Reshaping an antibody interface with a BolA-like protein

The target, a BolA-like protein from unclassified Gammaproteobacteria: MSQPASNEEAKALLEQALPNAEITVNGDGYKYEAIVVSEEFEGMNTLQRHKTVYAALGELITGGALHALSIKAKTPEEVA

The starting antibody Fv: VH: EVQLVESGGGLVQPGGSLRLSCAASGYTFSGDIMNWVRQAPGKGLEWVGMIWPIVDEIRYNQKFKDRFTISVDKSKNTLYLQMNSLRAEDTAVYYCARENVFKGILGFSYWGQGTLVTVSS VL: DIQMTQSPSSLSASVGDRVTITCRASKTVKKYLAWYQQKPGKAPKLLIYSASKLQSGVPSRFSGSGSGTDFTLTISSLQPEDFATYYCQQDYDDPSTFGQGTKVEIK

Computed backbone of the complex, before any changes:
Amino acid sequence: MSQPASNEEAKALLEQALPNAEITVNGDGYKYEAIVVSEEFEGMNTLQRHKTVYAALGELITGGALHALSIKAKTPEEVA
Amino acid sequence: EVQLVESGGGLVQPGGSLRLSCAASGYTFSGDIMNWVRQAPGKGLEWVGMIWPIVDEIRYNQKFKDRFTISVDKSKNTLYLQMNSLRAEDTAVYYCARENVFKGILGFSYWGQGTLVTVSS
Amino acid sequence: DIQMTQSPSSLSASVGDRVTITCRASKTVKKYLAWYQQKPGKAPKLLIYSASKLQSGVPSRFSGSGSGTDFTLTISSLQPEDFATYYCQQDYDDPSTFGQGTKVEIK
């Protein structure tokens, strides 16, 4: 079994894919929540936003280091 | 090696039903998006819909107005397209295609060879 | 629905020619644009994704450019195996949609 992903590792991957985003990752090693606020999501439906987040996390998900992920992907306007 | 093989096509009368299968090998359907795409003879490509099991998401081209249903059977590693109330304009080759989101490939990277559905009296 | 319009609908070219195919979206699709090659009787094959990223195993003579609404597929030196129909696809918004195709034929 791979070791659980750290919150910092997941956040770093998200920041790399979405460099202007505000990102919070809350996880205890078993369940994770990612809150991602980015202008990149403007015009995107929920499916496309989830694709963007899952693509950024990539091998953490497929390798089993990160699982049970809840995603909140919003634009800055949506959280204002 | 990922392989996708569609089956279940054939001749059906208007108003009839048909279930297409897409059997996968070298890949388990648990993570990636699976798509159905069709192509009428001599025509272009048309997206039918998708299923993304990891987020429990199914999306359809609204054109099909609930006549088509996408499902997966994980124990058989098989994707299905249930087609009801078939019309002549549904005549096409139907492809299944994999979108490998987790490798960051935001295109349909693997396709089956397709199965022909002919809707004719 | 986002309409994808390819130009030209067909073209004739010789081996060694530089070929350019354009694709225009009716609304911005940002970079979420793919290009496919399809030969008769075969499934489409992914060439380019995210507007400009070359899929593994695709020859470097294929390249893609553009963002927003205007996109280009370029074949720098056409080879005999490149005679096919080419499709663009947006996967930005539902339903995902394809261009009508561009047939590249031998001159």
């Amino acid at each position: 079994m791979s070791q659980p992903a750290s919150n910092e590792e997941a956040k770093a991957l998200l920041e790399q894919a979405l460099p202007n985003a505000e990102i919070t990752v809350n996880g205890d090693g078993y369940k994770y929540e990612a809150i991602v606020v980015s202008e990149e999501f403007e015009g995107m439906n929920t499916l496309q936003r989830h694709k963007t987040v899952y693509a950024a996390l990539g091998e953490l998900i497929t390798g089993g280091a990160l699982h049970a992920l809840s995603i909140k992907a919003k634009t800055p306007e949506e959280v204002a | 090696e990922v392989q996708l093989v569609e089956s279940g096509g054939g001749l059906v009368q208007p108003g009839g039903s048909l279930r297409l299968s897409c059997a996968a090998s070298g890949y388990t359907f648990s993570g990636d998006i699976m798509n159905w795409v069709r192509q009428a003879p001599g025509k272009g490509l048309e997206w039918v819909g998708m299923i993304w099991p990891i987020v429990d998401e199914i999306r359809y081209n609204q054109k099909f107005k609930d006549r088509f249903t996408i499902s997966v059977d994980k124990s058989k590693n098989t994707l299905y397209l249930q087609m009801n109330s078939l019309r002549a304009e549904d005549t096409a080759v139907y492809y299944c295609a994999r979108e490998n989101v987790f490798k960051g490939i935001l295109g349909f990277s693997y396709w089956g060879q397709g199965t022909l559905v002919t809707v004719s009296s | 629905d986002i309409q994808m319009t390819q130009s030209p609908s067909s073209l004739s070219a010789s081996v060694g020619d530089r070929v350019t195919i354009t694709c225009r979206a009716s609304k911005t699709v940002k970079k979420y644009l793919a290009w496919y090659q399809q030969k008769p009787g075969k499934a489409p094959k992914l060439l380019i994704y995210s507007a400009s990223k070359l899929q593994s195993g695709v020859p470097s003579r294929f390249s893609g450019s553009g963002s927003g609404t205007d996109f280009t597929l370029t074949i720098s030196s056409l080879q005999p195996e490149d005679f096919a129909t080419y499709y663009c696809q947006q996967d930005y918004d539902d339903p995902s949609t394809f261009g009508q195709g561009t047939k590249v034929e031998i001159k």

The site comprised a target loop, E42 to N45, and helical residues on either side, including E40, L47, Q48, H50, K51, Y54, G58, I61 and T62. At the start, the light chain mainly faced the loop, the heavy chain covered the surface from L47 to T62, and both reached K51.

Antibody residues carry H: or L: for the heavy or light chain, and target residues have no prefix. Numbering is sequential along each chain. Each candidate was compared with the template, the best design up to that point. Nothing here was made or assayed; all structures and binding effects were computed.

1. Carrying L:D93R, the antibody was predicted to bind worse than the template. The CDR-L3 aspartate had hydrogen-bonded to N45, whereas arginine lay against G43 and bonded to its backbone. L:Y32 also lost its contact with Q48. New contacts elsewhere apparently did not compensate, and the change was dropped.

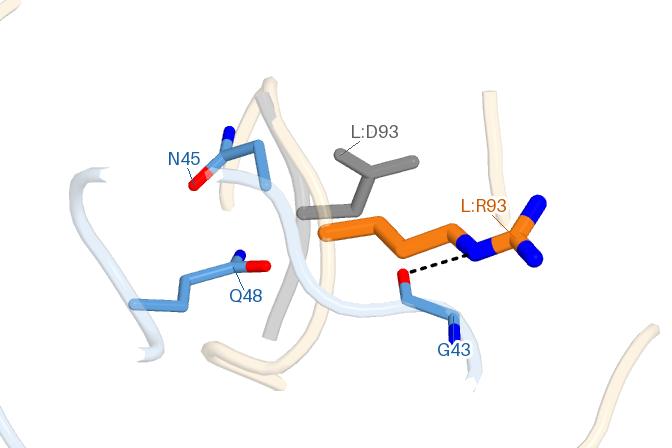
L:D93R beside target G43, N45 and Q48, with the old side chain in gray, the new one in orange and target residues in blue. Each close-up shows one of several predicted models, with close polar atoms joined by dashes; the text goes by what most predictions agree on, which may be fewer bonds.

2. The computed effect of H:F102I on binding was about neutral. In CDR-H3, isoleucine met Y54, G58, I61 and T62 as phenylalanine had, suggesting that this patch did not require an aromatic ring. H:I54 gained contact with Y54, while H:V101 lost A55. The template stayed.

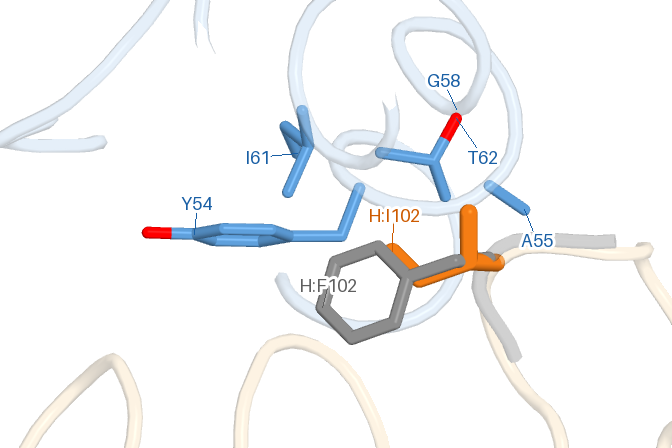
H:F102I with target Y54, A55, G58, I61 and T62.

3. L:D91R gave a far worse binder in the prediction. This CDR-L3 aspartate had formed a salt bridge with K51. With arginine, the antibody could not be placed reliably, so no new contacts could be read. A bulky positive group beside a lysine was a plausible cause, and the change was discarded.

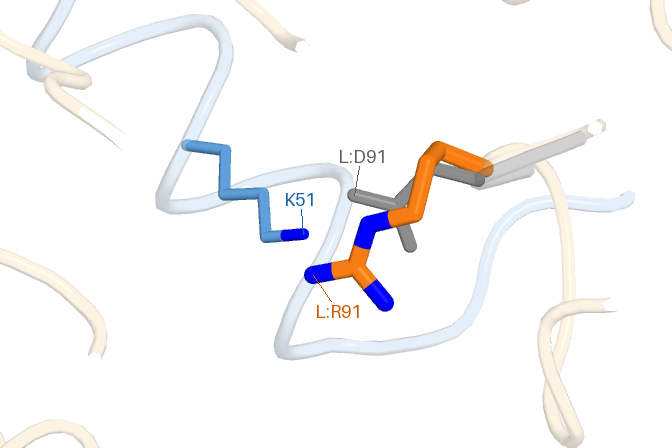
L:D91R with target K51.

4. Following H:I33E, H:E99Q, H:F102T and L:K30R, modelled binding was reduced. At K51, H:E33 in CDR-H1 replaced nonpolar packing with a salt bridge, while H:Q99 in CDR-H3 replaced a salt bridge with a hydrogen bond. The smaller H:T102 no longer reached Y54. In CDR-L1, L:R30 gained a salt bridge to E40 but lacked lysine's bond to the E42 backbone. No single change could be blamed, and none was kept.

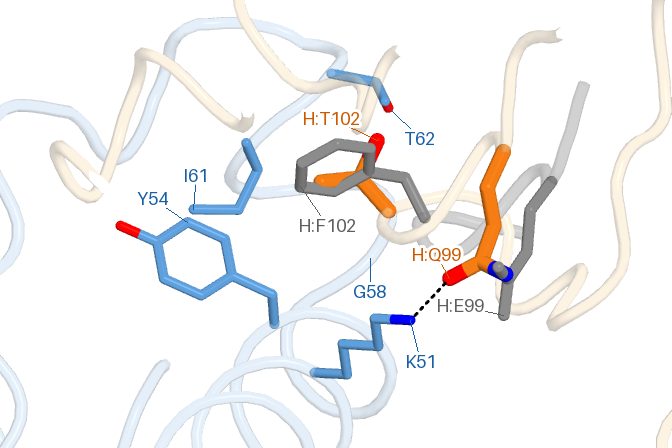
H:F102T and H:E99Q with target K51, Y54, G58, I61 and T62.

5. According to the prediction, H:F102L made the antibody better at holding the target. Leucine kept the contacts with Y54, G58, I61 and T62, and H:I54 came against Y54. Isoleucine had done the same without benefit, so these contacts did not explain the gain; leucine's different branching may have fitted the helical surface better. This candidate became the template.

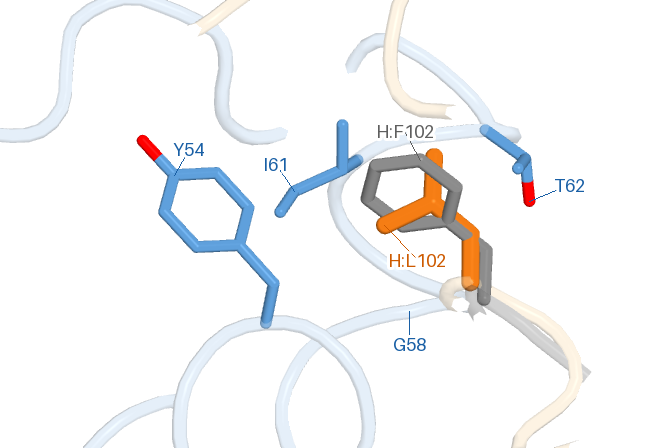
H:F102L with target Y54, G58, I61 and T62.

6. L:Y32F left predicted affinity about where it was. The CDR-L1 ring rested against M44 and Q48 with or without its hydroxyl, which therefore seemed to contribute little in this setting. The template kept its tyrosine.

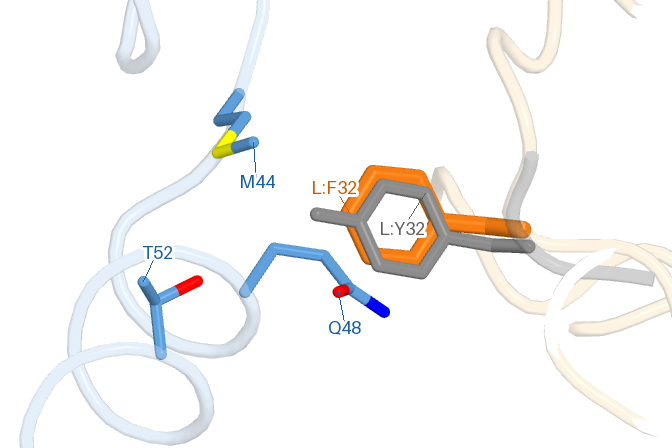
L:Y32F with target M44, Q48 and T52.

7. Carrying L:Y92V, the antibody was expected to bind worse than the template. In that template, the CDR-L3 tyrosine hydrogen-bonded to the G43 backbone. Valine only grazed G43, M44, N45 and Q48, and was probably too small to cover the loop. Although L:K30 and L:Y32 found new hydrogen bonds, the change was not kept.

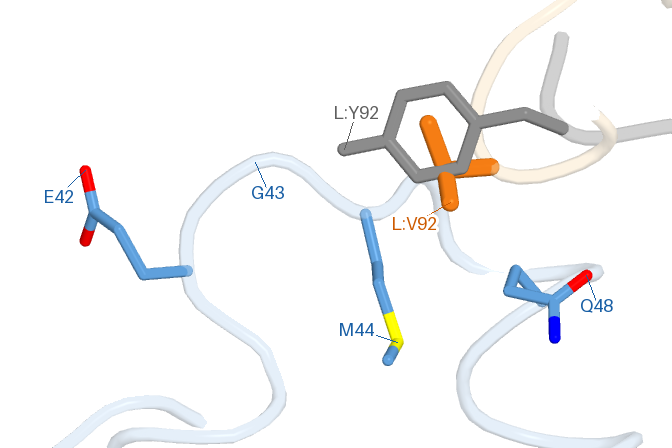
L:Y92V with target E42, G43, M44 and Q48.

8. The predicted effect of H:E57L on binding was negative. The CDR-H2 glutamate had hardly reached L47. Leucine packed against it, but H:R59 lost its own contact with L47. The added hydrophobic group thus seemed to displace an existing partner, and the template stood.

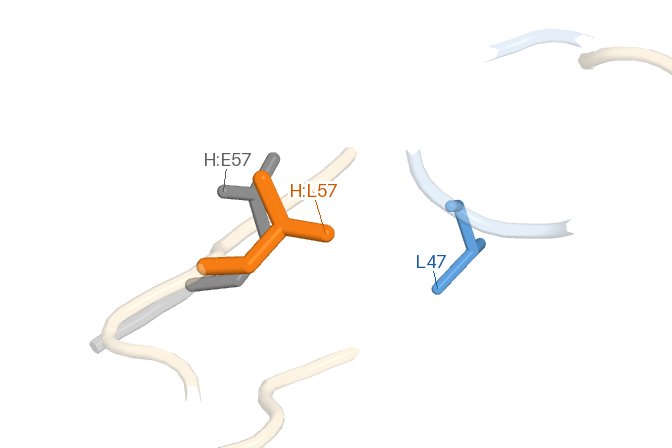
H:E57L with target L47.

9. L:D94E yielded a worse binder, as modelled. Both acids made only glancing contact near N45 and L47, but with glutamate the CDR-L3 neighbour L:D93 lost its hydrogen bond to N45. One extra methylene may have disturbed the local geometry even with the charge preserved. Aspartate stayed.

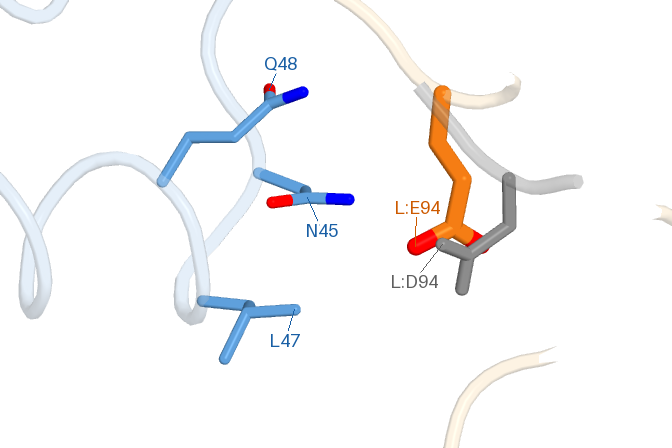
L:D94E with target N45, L47 and Q48.

10. Following H:W52D, predicted binding was greatly reduced. The CDR-H2 tryptophan had spread across L47, H50, K51 and Y54, and no trustworthy bound arrangement emerged with aspartate. A short, charged side chain presumably could not replace that broad, largely nonpolar face. Tryptophan was retained.

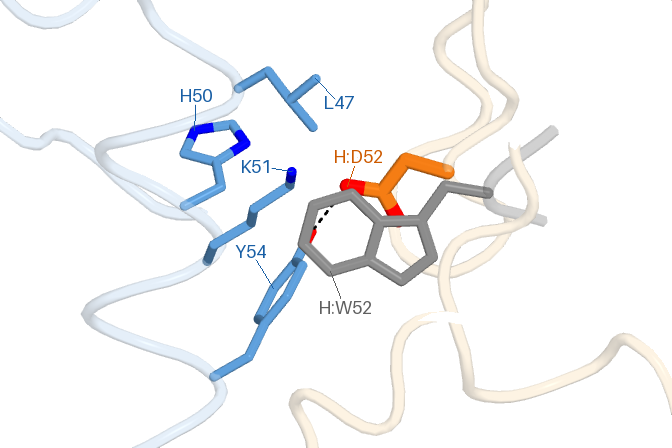
H:W52D with target L47, H50, K51 and Y54.

11. According to the prediction, L:Y92H made the antibody worse at holding the target. Histidine lay against G43 and M44 without tyrosine's backbone hydrogen bond, and L:D93 lost its bond to N45. The smaller ring may have supported this part of the interface less well. The template was unchanged.

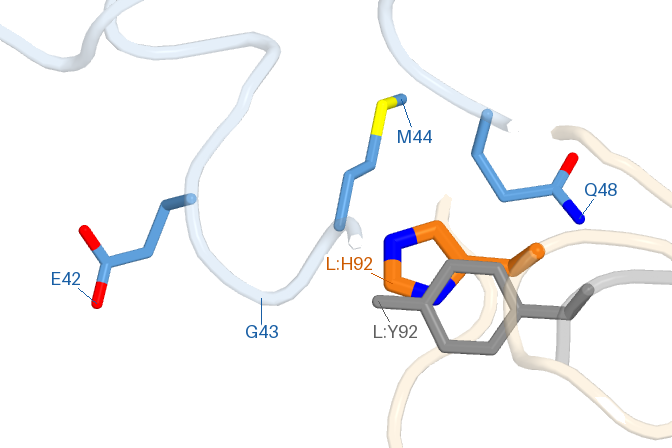
L:Y92H with target E42, G43, M44 and Q48.

12. L:D93H weakened computed affinity. Histidine gave up the N45 hydrogen bond and merely brushed G43. Nearby contacts rearranged, with L:Y92 losing its bond to G43, L:K30 moving from E42 to E39, and L:Y32 from Q48 to E40. Together with candidate 1, this suggested that a short hydrogen-bond acceptor suited the position. Aspartate remained.

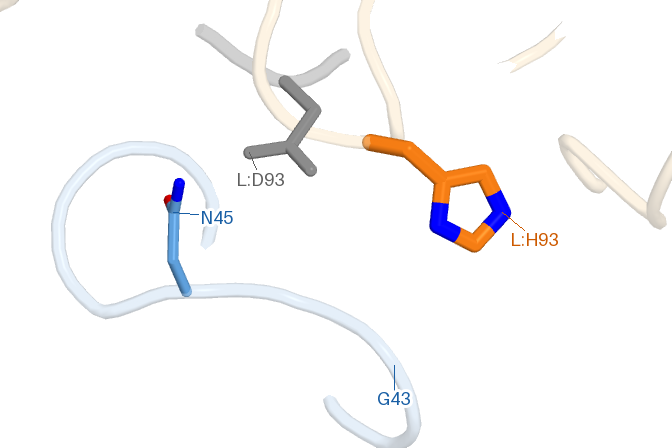
L:D93H with target G43 and N45.

13. Carrying H:I33T, H:L102Q, H:G104K and L:D93S, the antibody was predicted to bind far worse than the template. The set made the packing partners of K51 and the Y54 patch more polar, put a long positive side chain in CDR-H3 near A55, and shortened the partner of N45. Any of these could have hurt, but the complex was too uncertain to show which. All were dropped.

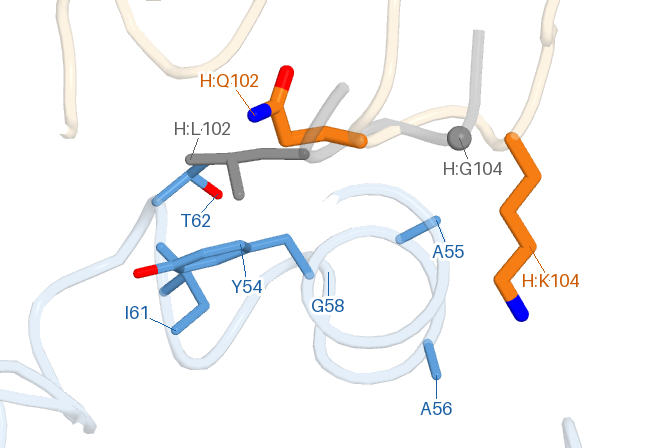
H:L102Q and H:G104K with target Y54, A55, A56, G58, I61 and T62.

14. The modelled effect of H:W52Y, H:I54L, H:R59Q and H:V101M on binding was strongly negative. The original CDR-H2 and CDR-H3 residues had together covered L47, H50, K51, Y54 and A55; their replacements gave no dependable structure for the complex. Shrinking H:W52 was a reasonable suspect after candidate 10, but the tyrosine was never tried alone. The template stood.

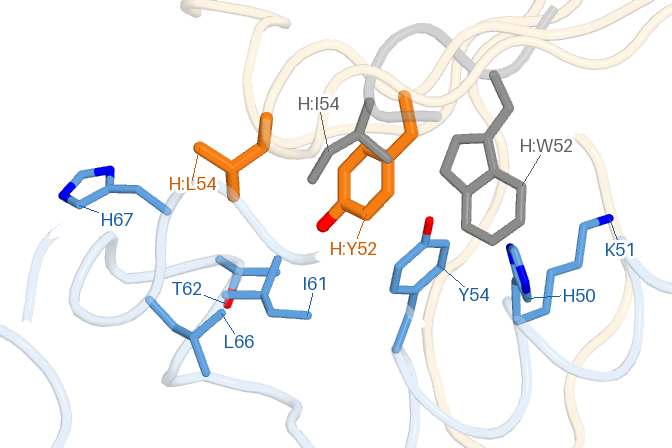
H:W52Y and H:I54L with target H50, K51, Y54, I61, T62, L66 and H67.

15. H:I54L, L:K30R, L:Y92W and L:S96Y together gave a better predicted binder. H:L54 still touched Y54. L:R30 kept the E42 backbone bond and engaged E40 through both a backbone bond and a salt bridge. L:W92 traded the G43 hydrogen bond for packing across G43 and M44, suggesting that a large ring could serve without that bond. In CDR-L3, L:Y96 hydrogen-bonded to K51, where serine had made no steady contact. L:D94 also bonded to N45, while L:D91 lost its salt bridge to K51. The gain could be credited only to the whole set, which entered the template.

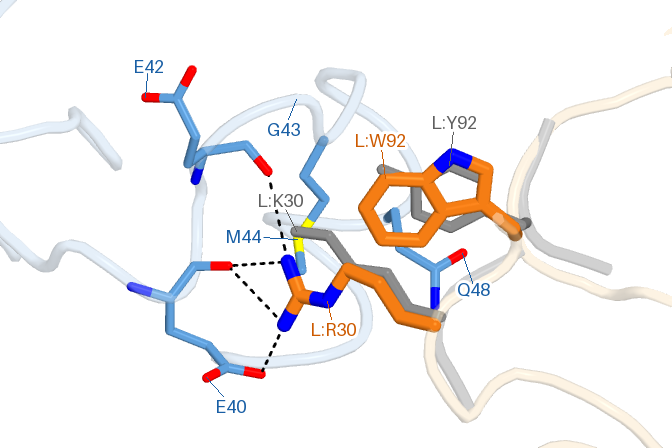
L:Y92W and L:K30R with target E40, E42, G43, M44 and Q48.

16. Following L:Y32F on this new template, predicted binding was reduced. The antibody shifted on the target: tyrosine had touched Q48, but phenylalanine lay against K51 and A55. H:I33 lost K51, and H:W52 lost K51 and Y54 while gaining T46. The change had been neutral in candidate 6, so its effect seemed to depend on the surrounding residues, though the contacts did not reveal why the hydroxyl mattered. Tyrosine stayed.

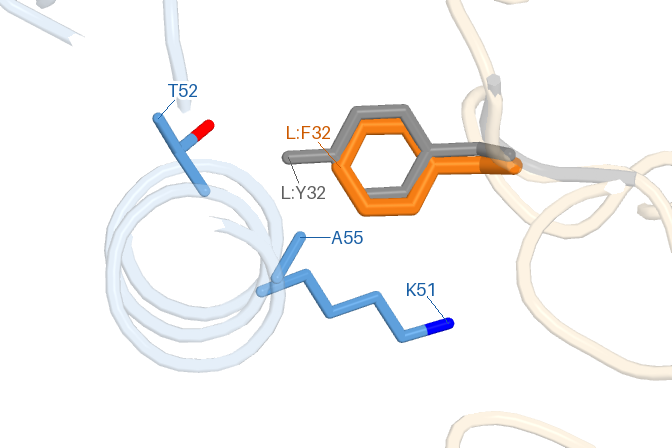
L:Y32F with target K51, T52 and A55, with the previous antibody overlaid on the new pose.

Candidate 15 was the best design overall, carrying H:I54L, H:F102L, L:K30R, L:Y92W and L:S96Y. It was predicted to bind far better than the start, with a confidently modelled interface.

Its sequence: VH: EVQLVESGGGLVQPGGSLRLSCAASGYTFSGDIMNWVRQAPGKGLEWVGMIWPLVDEIRYNQKFKDRFTISVDKSKNTLYLQMNSLRAEDTAVYYCARENVLKGILGFSYWGQGTLVTVSS VL: DIQMTQSPSSLSASVGDRVTITCRASKTVRKYLAWYQQKPGKAPKLLIYSASKLQSGVPSRFSGSGSGTDFTLTISSLQPEDFATYYCQQDWDDPYTFGQGTKVEIK

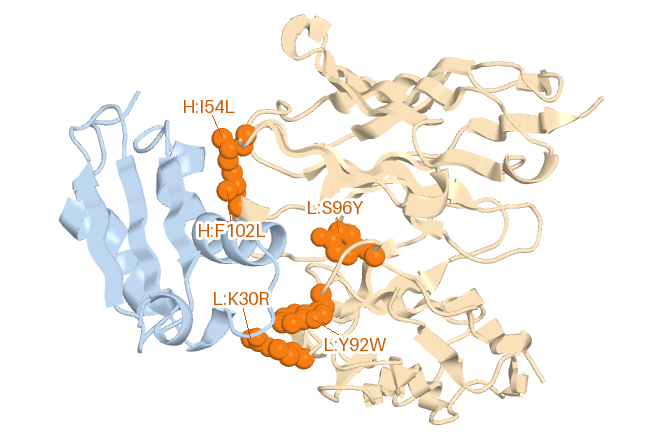
The whole final complex, with the target in pale blue, the antibody in pale orange and side chains that differ from the start as orange spheres.

On the helical surface, the predictions favored hydrophobic cover: the broad ring of H:W52 over L47, H50, K51 and Y54, and H:L102 over Y54, G58, I61 and T62. That leucine was the only change that helped on its own. H:M50 and H:R59 flanked L47, while H:L54 and H:V55 met Y54. K51 had both nonpolar neighbours, H:I33 and H:V101, and polar partners, the acidic H:E99 and the hydrogen-bonding L:Y96.

Around the loop, they favored the short acids L:D93 and L:D94 at N45, a large aromatic such as L:W92 over G43 and M44, and L:Y32 beside Q48. The positive L:R30 complemented E40, although it was tried only in combinations. The predictions argued against arginine in place of L:D91 near K51, smaller replacements for H:W52 or L:Y92, longer ones for the aspartates at N45, leucine in place of H:E57, and sets of changes that made the heavy chain's packing residues polar.